# Side-chain swaps in a nanobody against a Coemansia ADF-H protein

The target is an ADF-H domain-containing protein from Coemansia.

Target sequence, possibly one domain of the protein: MASVTCTIEPSVLEDVKKFRLKKPSESLQVYVAKIDRDSQTVVHDETFESIGFDELVEELPEDAPRYVIVSYRHQYDDGRVSYPLVFIYYCPVTSAMQTRMLYASTQQLFEKEAELGKSYMLQNKDELNKEWLDSNLNKFAS

Starting nanobody, numbered sequentially along the chain: EVQLVESGGGVVQPGGSLRLSCVASRIIVGLKDMAWYRQTPGNQRDWLATIFRSDILKYADSVKGRFTVSRDNAKNTVYLQMNSLRPEDTALYYCRDIPNDYWGQGTLVTVSS

Folding the sequences together gives this model.
Amino acid sequence: MASVTCTIEPSVLEDVKKFRLKKPSESLQVYVAKIDRDSQTVVHDETFESIGFDELVEELPEDAPRYVIVSYRHQYDDGRVSYPLVFIYYCPVTSAMQTRMLYASTQQLFEKEAELGKSYMLQNKDELNKEWLDSNLNKFAS
Amino acid sequence: EVQLVESGGGVVQPGGSLRLSCVASRIIVGLKDMAWYRQTPGNQRDWLATIFRSDILKYADSVKGRFTVSRDNAKNTVYLQMNSLRPEDTALYYCRDIPNDYWGQGTLVTVSS
Repeated sequence: MASVTCTIEPSVLEDVKKFRLKKPSESLQVYVAKIDRDSQTVVHDETFESIGFDELVEELPEDAPRYVIVSYRHQYDDGRVSYPLVFIYYCPVTSAMQTRMLYASTQQLFEKEAELGKSYMLQNKDELNKEWLDSNLNKFAS
Repeated sequence: EVQLVESGGGVVQPGGSLRLSCVASRIIVGLKDMAWYRQTPGNQRDWLATIFRSDILKYADSVKGRFTVSRDNAKNTVYLQMNSLRPEDTALYYCRDIPNDYWGQGTLVTVSS
């Protein structure tokens, strides 16, 4: 099995750096990257300055993966509030195997170069909501 | 609506040159990864070249050295300079806005004597 690690377009790394420095917000701020298969390059897909969970789910494709970075206001069980930068690896089971392989082979490089923390796998976009995200963040933060 | 309008196609002899233009509206080409493709009847669109937001360029092997992609942000236009044209370059040429996956209607290039 030949593994192809895609290159990362330098402007995507600059985008994530700027995204990390944005002021926290009550609504979701989201940065989405995708792999352009023809050029084998991680590129920008979409940026949402303020979006709800339901709308974000509608924006995700049914049959293609995405690297999704969310700036999210999280309140921990002890009442403290943080604004973690959450990396969601969206990889729907309906996407083509060759496409999933490109995302899988490139994910670790993207995490490293974009200085992202642990990713959270999402295979069914309809599961993405506040409860899902809180559960994952509480599980690893405690 | 976003519109991508290709122009500059025409009939040219083998060995000749053409410069294609893709003028965009309602997007800023300097803020997008933009690409050129071509299509012959009965075939899928073939990727030719990409100009990224960072101004890095990538080319398909079939056109490397003969085609050059560039853009003029003041005119909101992406160009494809095609040199040393061959009859097999005859096709309908399209530009693409990669983030939004928008395509133009194409401009026809015919290479024949």

Nothing here is measured: all structures and effects on binding are a model's predictions.

## 1. p.Phe52Leu

The binder's Phe52, in CDR2, rests against target residues Glu9, Thr41 and Val43. With leucine there, predicted binding is weaker than for the starting design, which stays the reference (the best design so far).

Leu52 reaches only Glu9. Binder Arg53 gains bonds to Glu9 and binder Thr50 meets target Ser39, but these apparently cannot replace the broad aromatic ring.

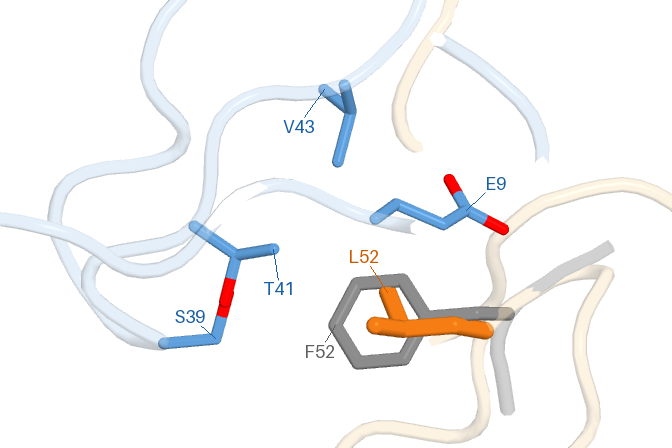
Close-up of p.Phe52Leu with target Glu9, Thr41 and Val43, showing the old side chain in gray, the new one in orange and target residues in blue. Here and below, any dashes link polar atoms that lie close in one sampled model; the text goes by what most predictions agree on, which may be fewer bonds.

## 2. p.Asp33Pro + p.Ile98Met

Asp33 in CDR1 touches target Val43 and sits near the like-charged Glu9. Ile98 in CDR3 leans on target Asp36, and its backbone hydrogen-bonds to Lys34.

The variant is far less likely to bind, by the model, and cannot be placed reliably. Proline may distort the backbone, or methionine may fit poorly, but their effects cannot be separated.

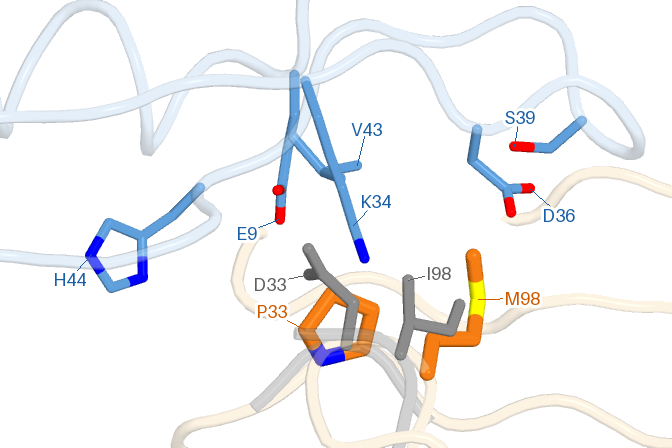
The p.Asp33Pro + p.Ile98Met swaps with target Glu9, Lys34, Asp36 and Val43.

## 3. p.Asp33Tyr + p.Pro99Asp

This variant changes Asp33, beside target Glu9 and Val43, and CDR3's Pro99, whose backbone bonds to target Lys34. Predicted affinity decreases sharply.

No dependable binding position emerges. Tyrosine might crowd the site, and a new aspartate might be unwelcome near target Asp45.

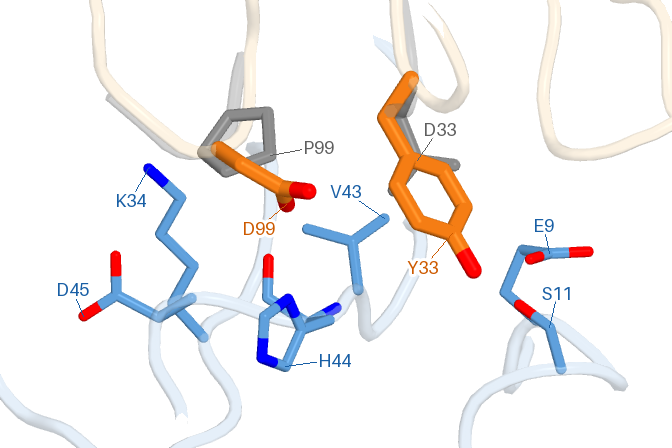
The p.Asp33Tyr + p.Pro99Asp variant laid onto the reference pose, with target Glu9, Lys34, Val43 and Asp45.

## 4. p.Lys58Asn

Lys58 in CDR2 hydrogen-bonds to target Thr7, Thr41 and the backbone of Ser39. Asparagine is predicted to be strongly deleterious.

The docking becomes uncertain. Asparagine can donate hydrogen bonds too, but is probably too short to reach lysine's partners.

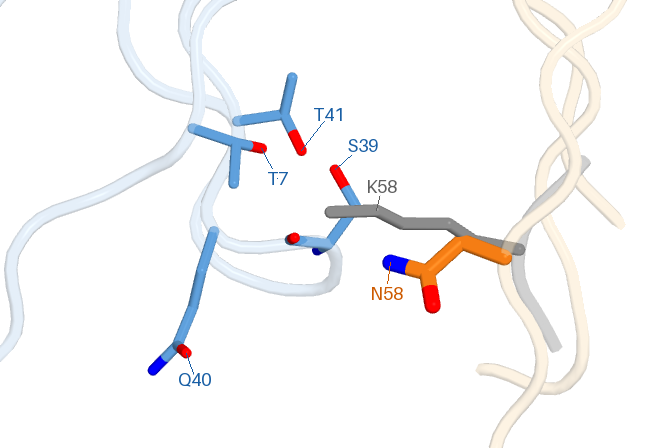
Position 58 in p.Lys58Asn, with target Thr7, Ser39 and Thr41.

## 5. p.Phe52Leu + p.Ser54Gly

Phe52 covers target Glu9, Thr41 and Val43, while Ser54, also in CDR2, hydrogen-bonds to Glu9. The predicted effect of swapping both is strongly negative.

The model settles on no clear arrangement. Leucine alone cost less, which suggests that glycine adds damage, perhaps by removing the serine hydroxyl and loosening the loop.

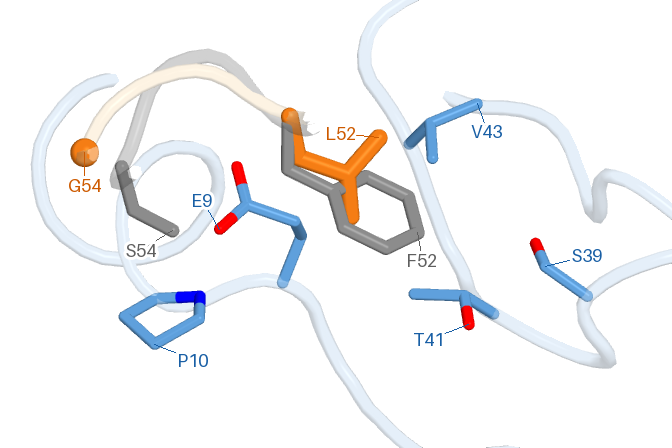
The p.Phe52Leu + p.Ser54Gly variant overlaid on the reference pose, with target Glu9, Pro10, Thr41 and Val43.

## 6. p.Ser54Lys

Here Ser54, with its hydrogen bond to target Glu9, becomes a long, positive lysine. Predicted affinity decreases.

Lys54 forms a salt bridge with target Glu14 instead. Binder Arg53 and Arg96 gain salt bridges to Glu9 and Asp38, respectively, but Arg53 loses its hydrogen bond to target Ser11 and binder Asp33 leaves Val43. The added charge pairs seem a poor trade for the original close fit.

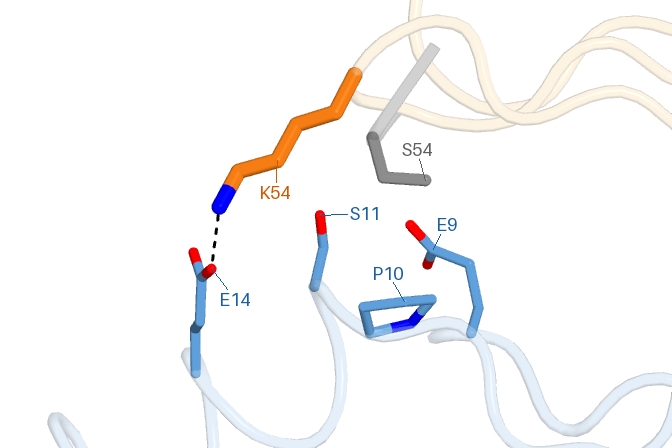
A view of p.Ser54Lys with target Glu9, Ser11 and Glu14.

## 7. p.Asp33Trp + p.Phe52Asn

Asp33 and Phe52 both lie against target Val43 and close to Glu9, with Phe52 also reaching Thr41. Swapping the pair leaves predicted binding much weaker.

The modelled complex is too uncertain to read. Losing the ring at 52 plausibly hurts again, though bulky tryptophan at 33 could contribute.

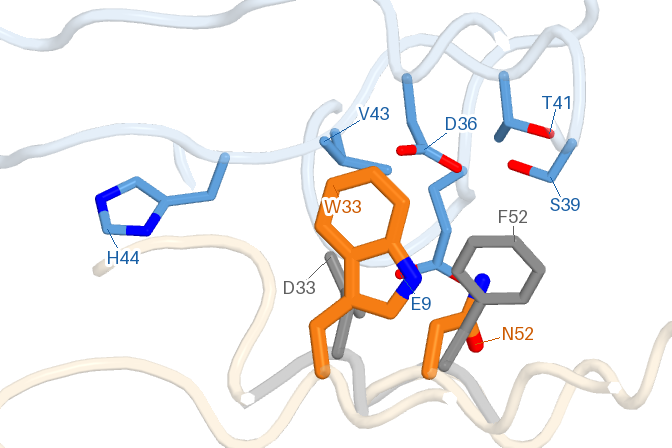
The p.Asp33Trp + p.Phe52Asn variant superposed on the reference pose, with target Glu9, Thr41 and Val43.

## 8. p.Lys58Ser

Serine replaces the lysine that links target Thr7, Thr41 and the Ser39 backbone. By the model, this variant is less likely to bind.

Ser58 only grazes Ser39. Binder Arg96 picks up a salt bridge to target Asp38, while binder Arg53 sits less closely against Ser11. Both short replacements suggest that lysine's reach and charged tip matter, though the contacts do not explain why serine costs less than asparagine.

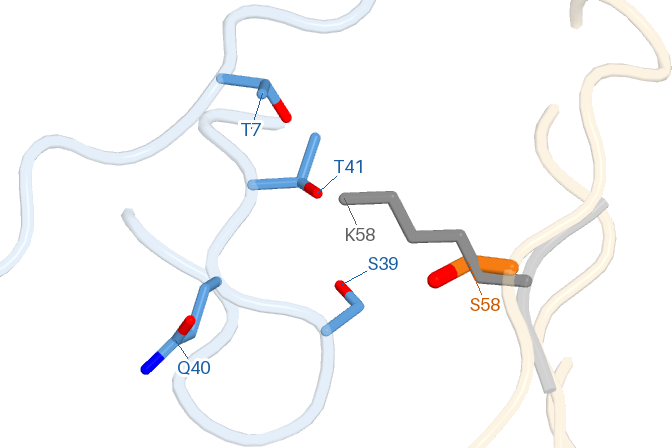
The p.Lys58Ser swap beside target Thr7, Ser39 and Thr41.

## 9. p.Arg53Trp

Arg53 in CDR2 lies along target Ser11, hydrogen-bonds to it and forms a salt bridge with Asp15. Tryptophan brings a large decrease in predicted affinity.

No trustworthy pose is found. A rigid, neutral ring cannot pair with Asp15 as arginine does, and may be awkward against this polar helix.

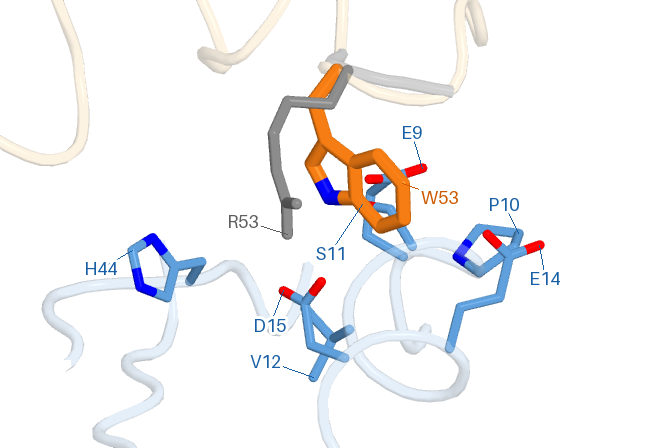
The p.Arg53Trp variant laid onto the reference pose, with target Glu9, Ser11 and Asp15.

## 10. p.Gly30Arg

Gly30 in CDR1 has no lasting contact with the target. Arginine is predicted to be beneficial, and this variant becomes the reference.

Arg30 has no steady partner either, so contacts do not explain the gain. Extra positive charge may suit the acidic target surface from a distance, or replacing glycine may steady the loop.

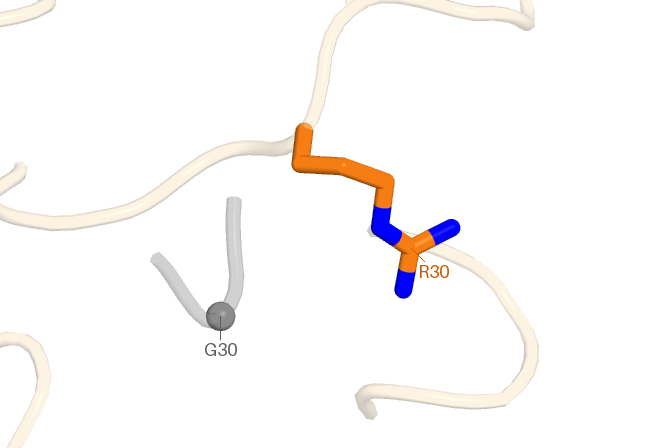
The p.Gly30Arg site, with the old binder laid onto the new pose and no target residue close enough to draw.

## 11. p.Ser54Met

In the new reference, Ser54 hydrogen-bonds to target Glu9 through both side chain and backbone. With methionine, predicted binding is much weaker.

Met54 rests on target Pro10 and Ser11, and binder Arg96 gains a salt bridge to Asp38, but the bonds from position 54 to Glu9 vanish. As with lysine, a long side chain seems unable to stand in for the compact hydroxyl.

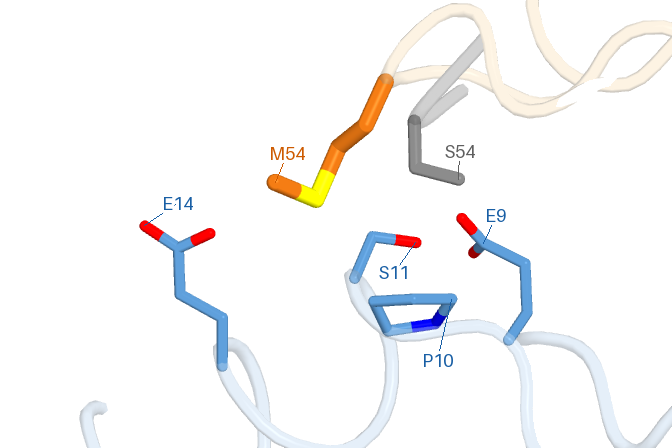
Position 54 in p.Ser54Met, with target Glu9, Pro10 and Ser11.

## 12. p.Arg53Leu

Arg53 supplies a hydrogen bond to target Ser11 and a salt bridge to Asp15. The predicted effect of leucine is negative.

Leu53 merely brushes target Glu9 and Ser11. Like tryptophan, it offers Asp15 no opposite charge, which probably accounts for part of both losses.

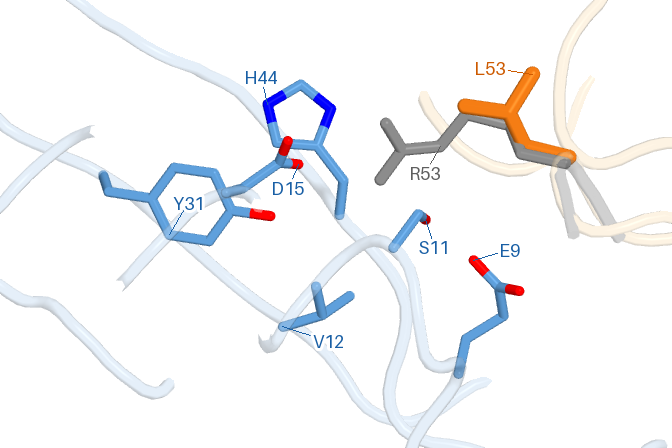
The p.Arg53Leu swap with target Glu9, Ser11 and Asp15.

## 13. p.Ser54Pro + p.Ile98Val

Ser54 holds target Glu9, while Ile98 touches Asp36 and bonds to Lys34 through its backbone. Together the swaps are predicted to be strongly deleterious.

The nanobody shifts, and neither new residue keeps a stable contact. Binder Phe52 leaves Glu9 and Thr41 for Asp36, while binder Lys32 and Asp33 pair with target Glu46 and Lys34. Proline, lacking both a hydroxyl and a backbone NH, is a plausible cause, but this variant does not isolate it.

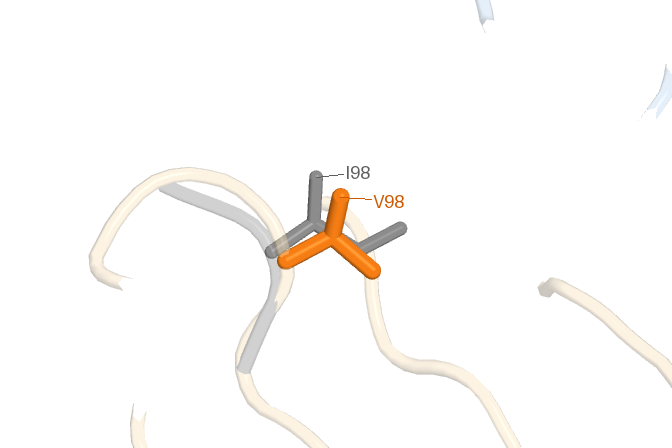
The p.Ile98Val site, with the old binder laid onto the new pose and no target residue within drawing range.

## 14. p.Ser54Ala + p.Arg96Gly

Ser54 bonds to target Glu9, and Arg96 in CDR3 forms a salt bridge with target Asp36. The model finds this variant far less likely to bind.

Its placement is unreliable. Each swap strips away a partner for an acidic target side chain, so either or both could be responsible.

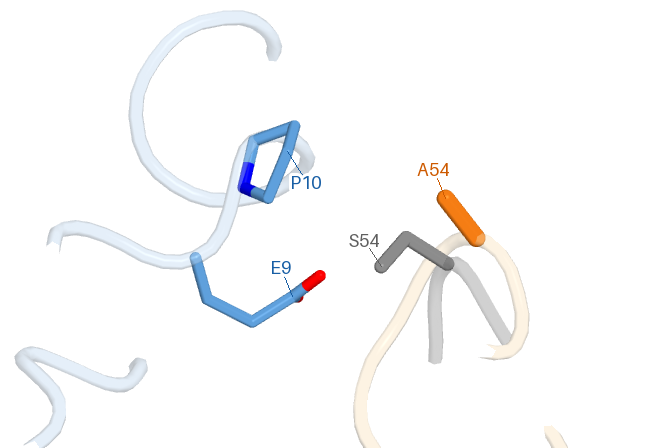
The p.Ser54Ala swap overlaid on the reference pose, with target Glu9 and Pro10.

## 15. p.Asp55Gly + p.Pro99Asn

Asp55 in CDR2 has no consistent target contact, and Pro99 bonds to target Lys34 through its backbone. Predicted affinity increases, so both swaps join Arg30 in the reference.

Asn99 keeps the Lys34 bond and adds one to the backbone of target His44. Gly55 stays clear of the target, while binder Ser54 settles against Pro10 and binder Arg53 loses its hydrogen bond to Ser11. The His44 bond may help, as may shedding a negative charge at 55, but neither swap is tested alone.

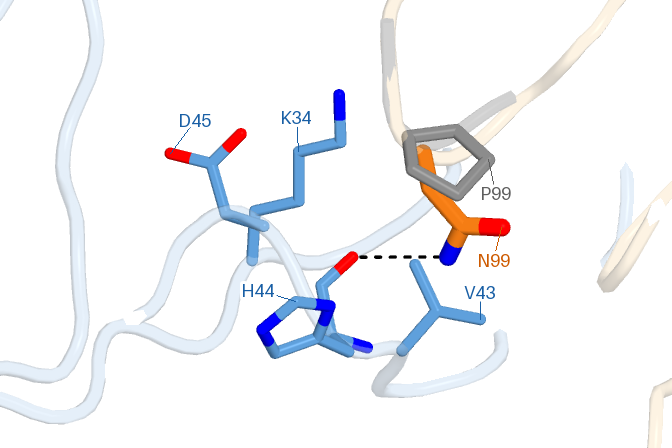
The p.Pro99Asn swap with target Lys34, Val43 and His44.

## 16. p.Arg53Ala + p.Arg96Gln

Arg53 touches target Ser11 and pairs with Asp15, while Arg96 pairs with Asp36. Predicted binding becomes far weaker.

Ala53 only skims target Glu9 and Ser11, and Gln96 finds no regular partner. The lost salt bridges are the likely cause, although their separate shares are unknown.

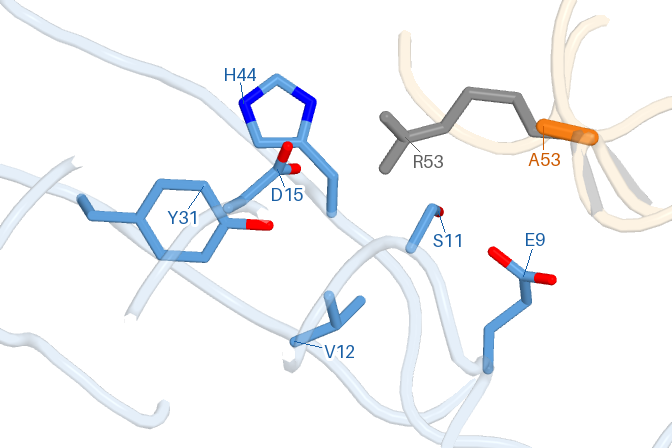
The p.Arg53Ala swap beside target Glu9, Ser11 and Asp15.

## 17. p.Ser54Gly + p.Asn99Ser

Ser54 bonds to target Glu9 and touches Pro10, and Asn99 bonds to Lys34 and the His44 backbone. The predicted effect is large and negative.

Ser99 preserves asparagine's hydrogen bonds, whereas Gly54 has only faint contact with target Glu9 and Ser11. That points toward position 54, without ruling out a cost at 99.

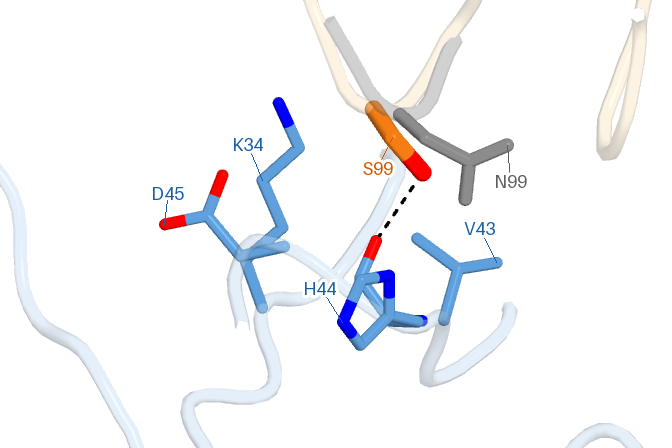
The p.Asn99Ser swap with target Lys34, Val43 and His44.

## 18. p.Ile98Val

Ile98 rests against target Asp36, with its backbone bonded to Lys34. Valine is predicted to be about neutral, and the reference stands.

Val98 keeps the same contacts, so isoleucine's extra carbon appears dispensable. This also makes proline the likelier culprit in variant 13, although that background differed.

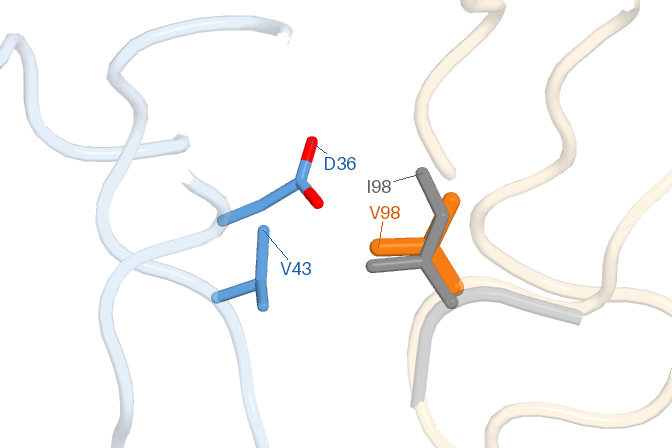
Position 98 in p.Ile98Val, with target Asp36 and Val43.

## The final design

The best design is variant 15, carrying p.Gly30Arg + p.Asp55Gly + p.Pro99Asn. Its predicted binding is much stronger than the starting nanobody's, and the model is confident in its interface.

Final sequence: EVQLVESGGGVVQPGGSLRLSCVASRIIVRLKDMAWYRQTPGNQRDWLATIFRSGILKYADSVKGRFTVSRDNAKNTVYLQMNSLRPEDTALYYCRDINNDYWGQGTLVTVSS

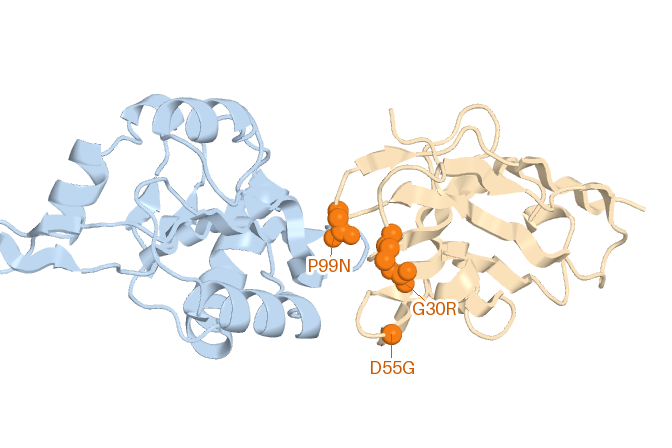
The whole final complex, with the target in pale blue, the binder in pale orange and the side chains that differ from the start as orange spheres.

## What this target wants

The predictions favor a binder whose CDR2 keeps an aromatic Phe52 over target Glu9, Thr41 and Val43, a positive Arg53 facing Asp15, a small hydroxyl-bearing Ser54 at Glu9, and a long Lys58 reaching Thr7, Thr41 and the Ser39 backbone. Every single swap at these positions weakens predicted binding. Binder Tyr37 and Trp47 meet the target's Asp38–Ser39 loop and Ile56 touches Pro10, but these go untested.

In CDR3, the model appears to favor a positive Arg96 opposite target Asp36, though it is only changed in paired swaps. Position 98 accepts isoleucine or valine. Asparagine at 99 preserves the backbone bond to target Lys34 and also reaches the His44 backbone. Away from direct contact, Arg30 is favored, and Gly55 is supported only together with Asn99.

The predictions argue against neutralizing the arginines that face target aspartates, shortening Lys58, losing the ring at 52, or trading Ser54 for a longer side chain, even one that gains a salt bridge. Proline or large aromatics at binder position 33 also warrant caution, although each is tried only alongside another swap.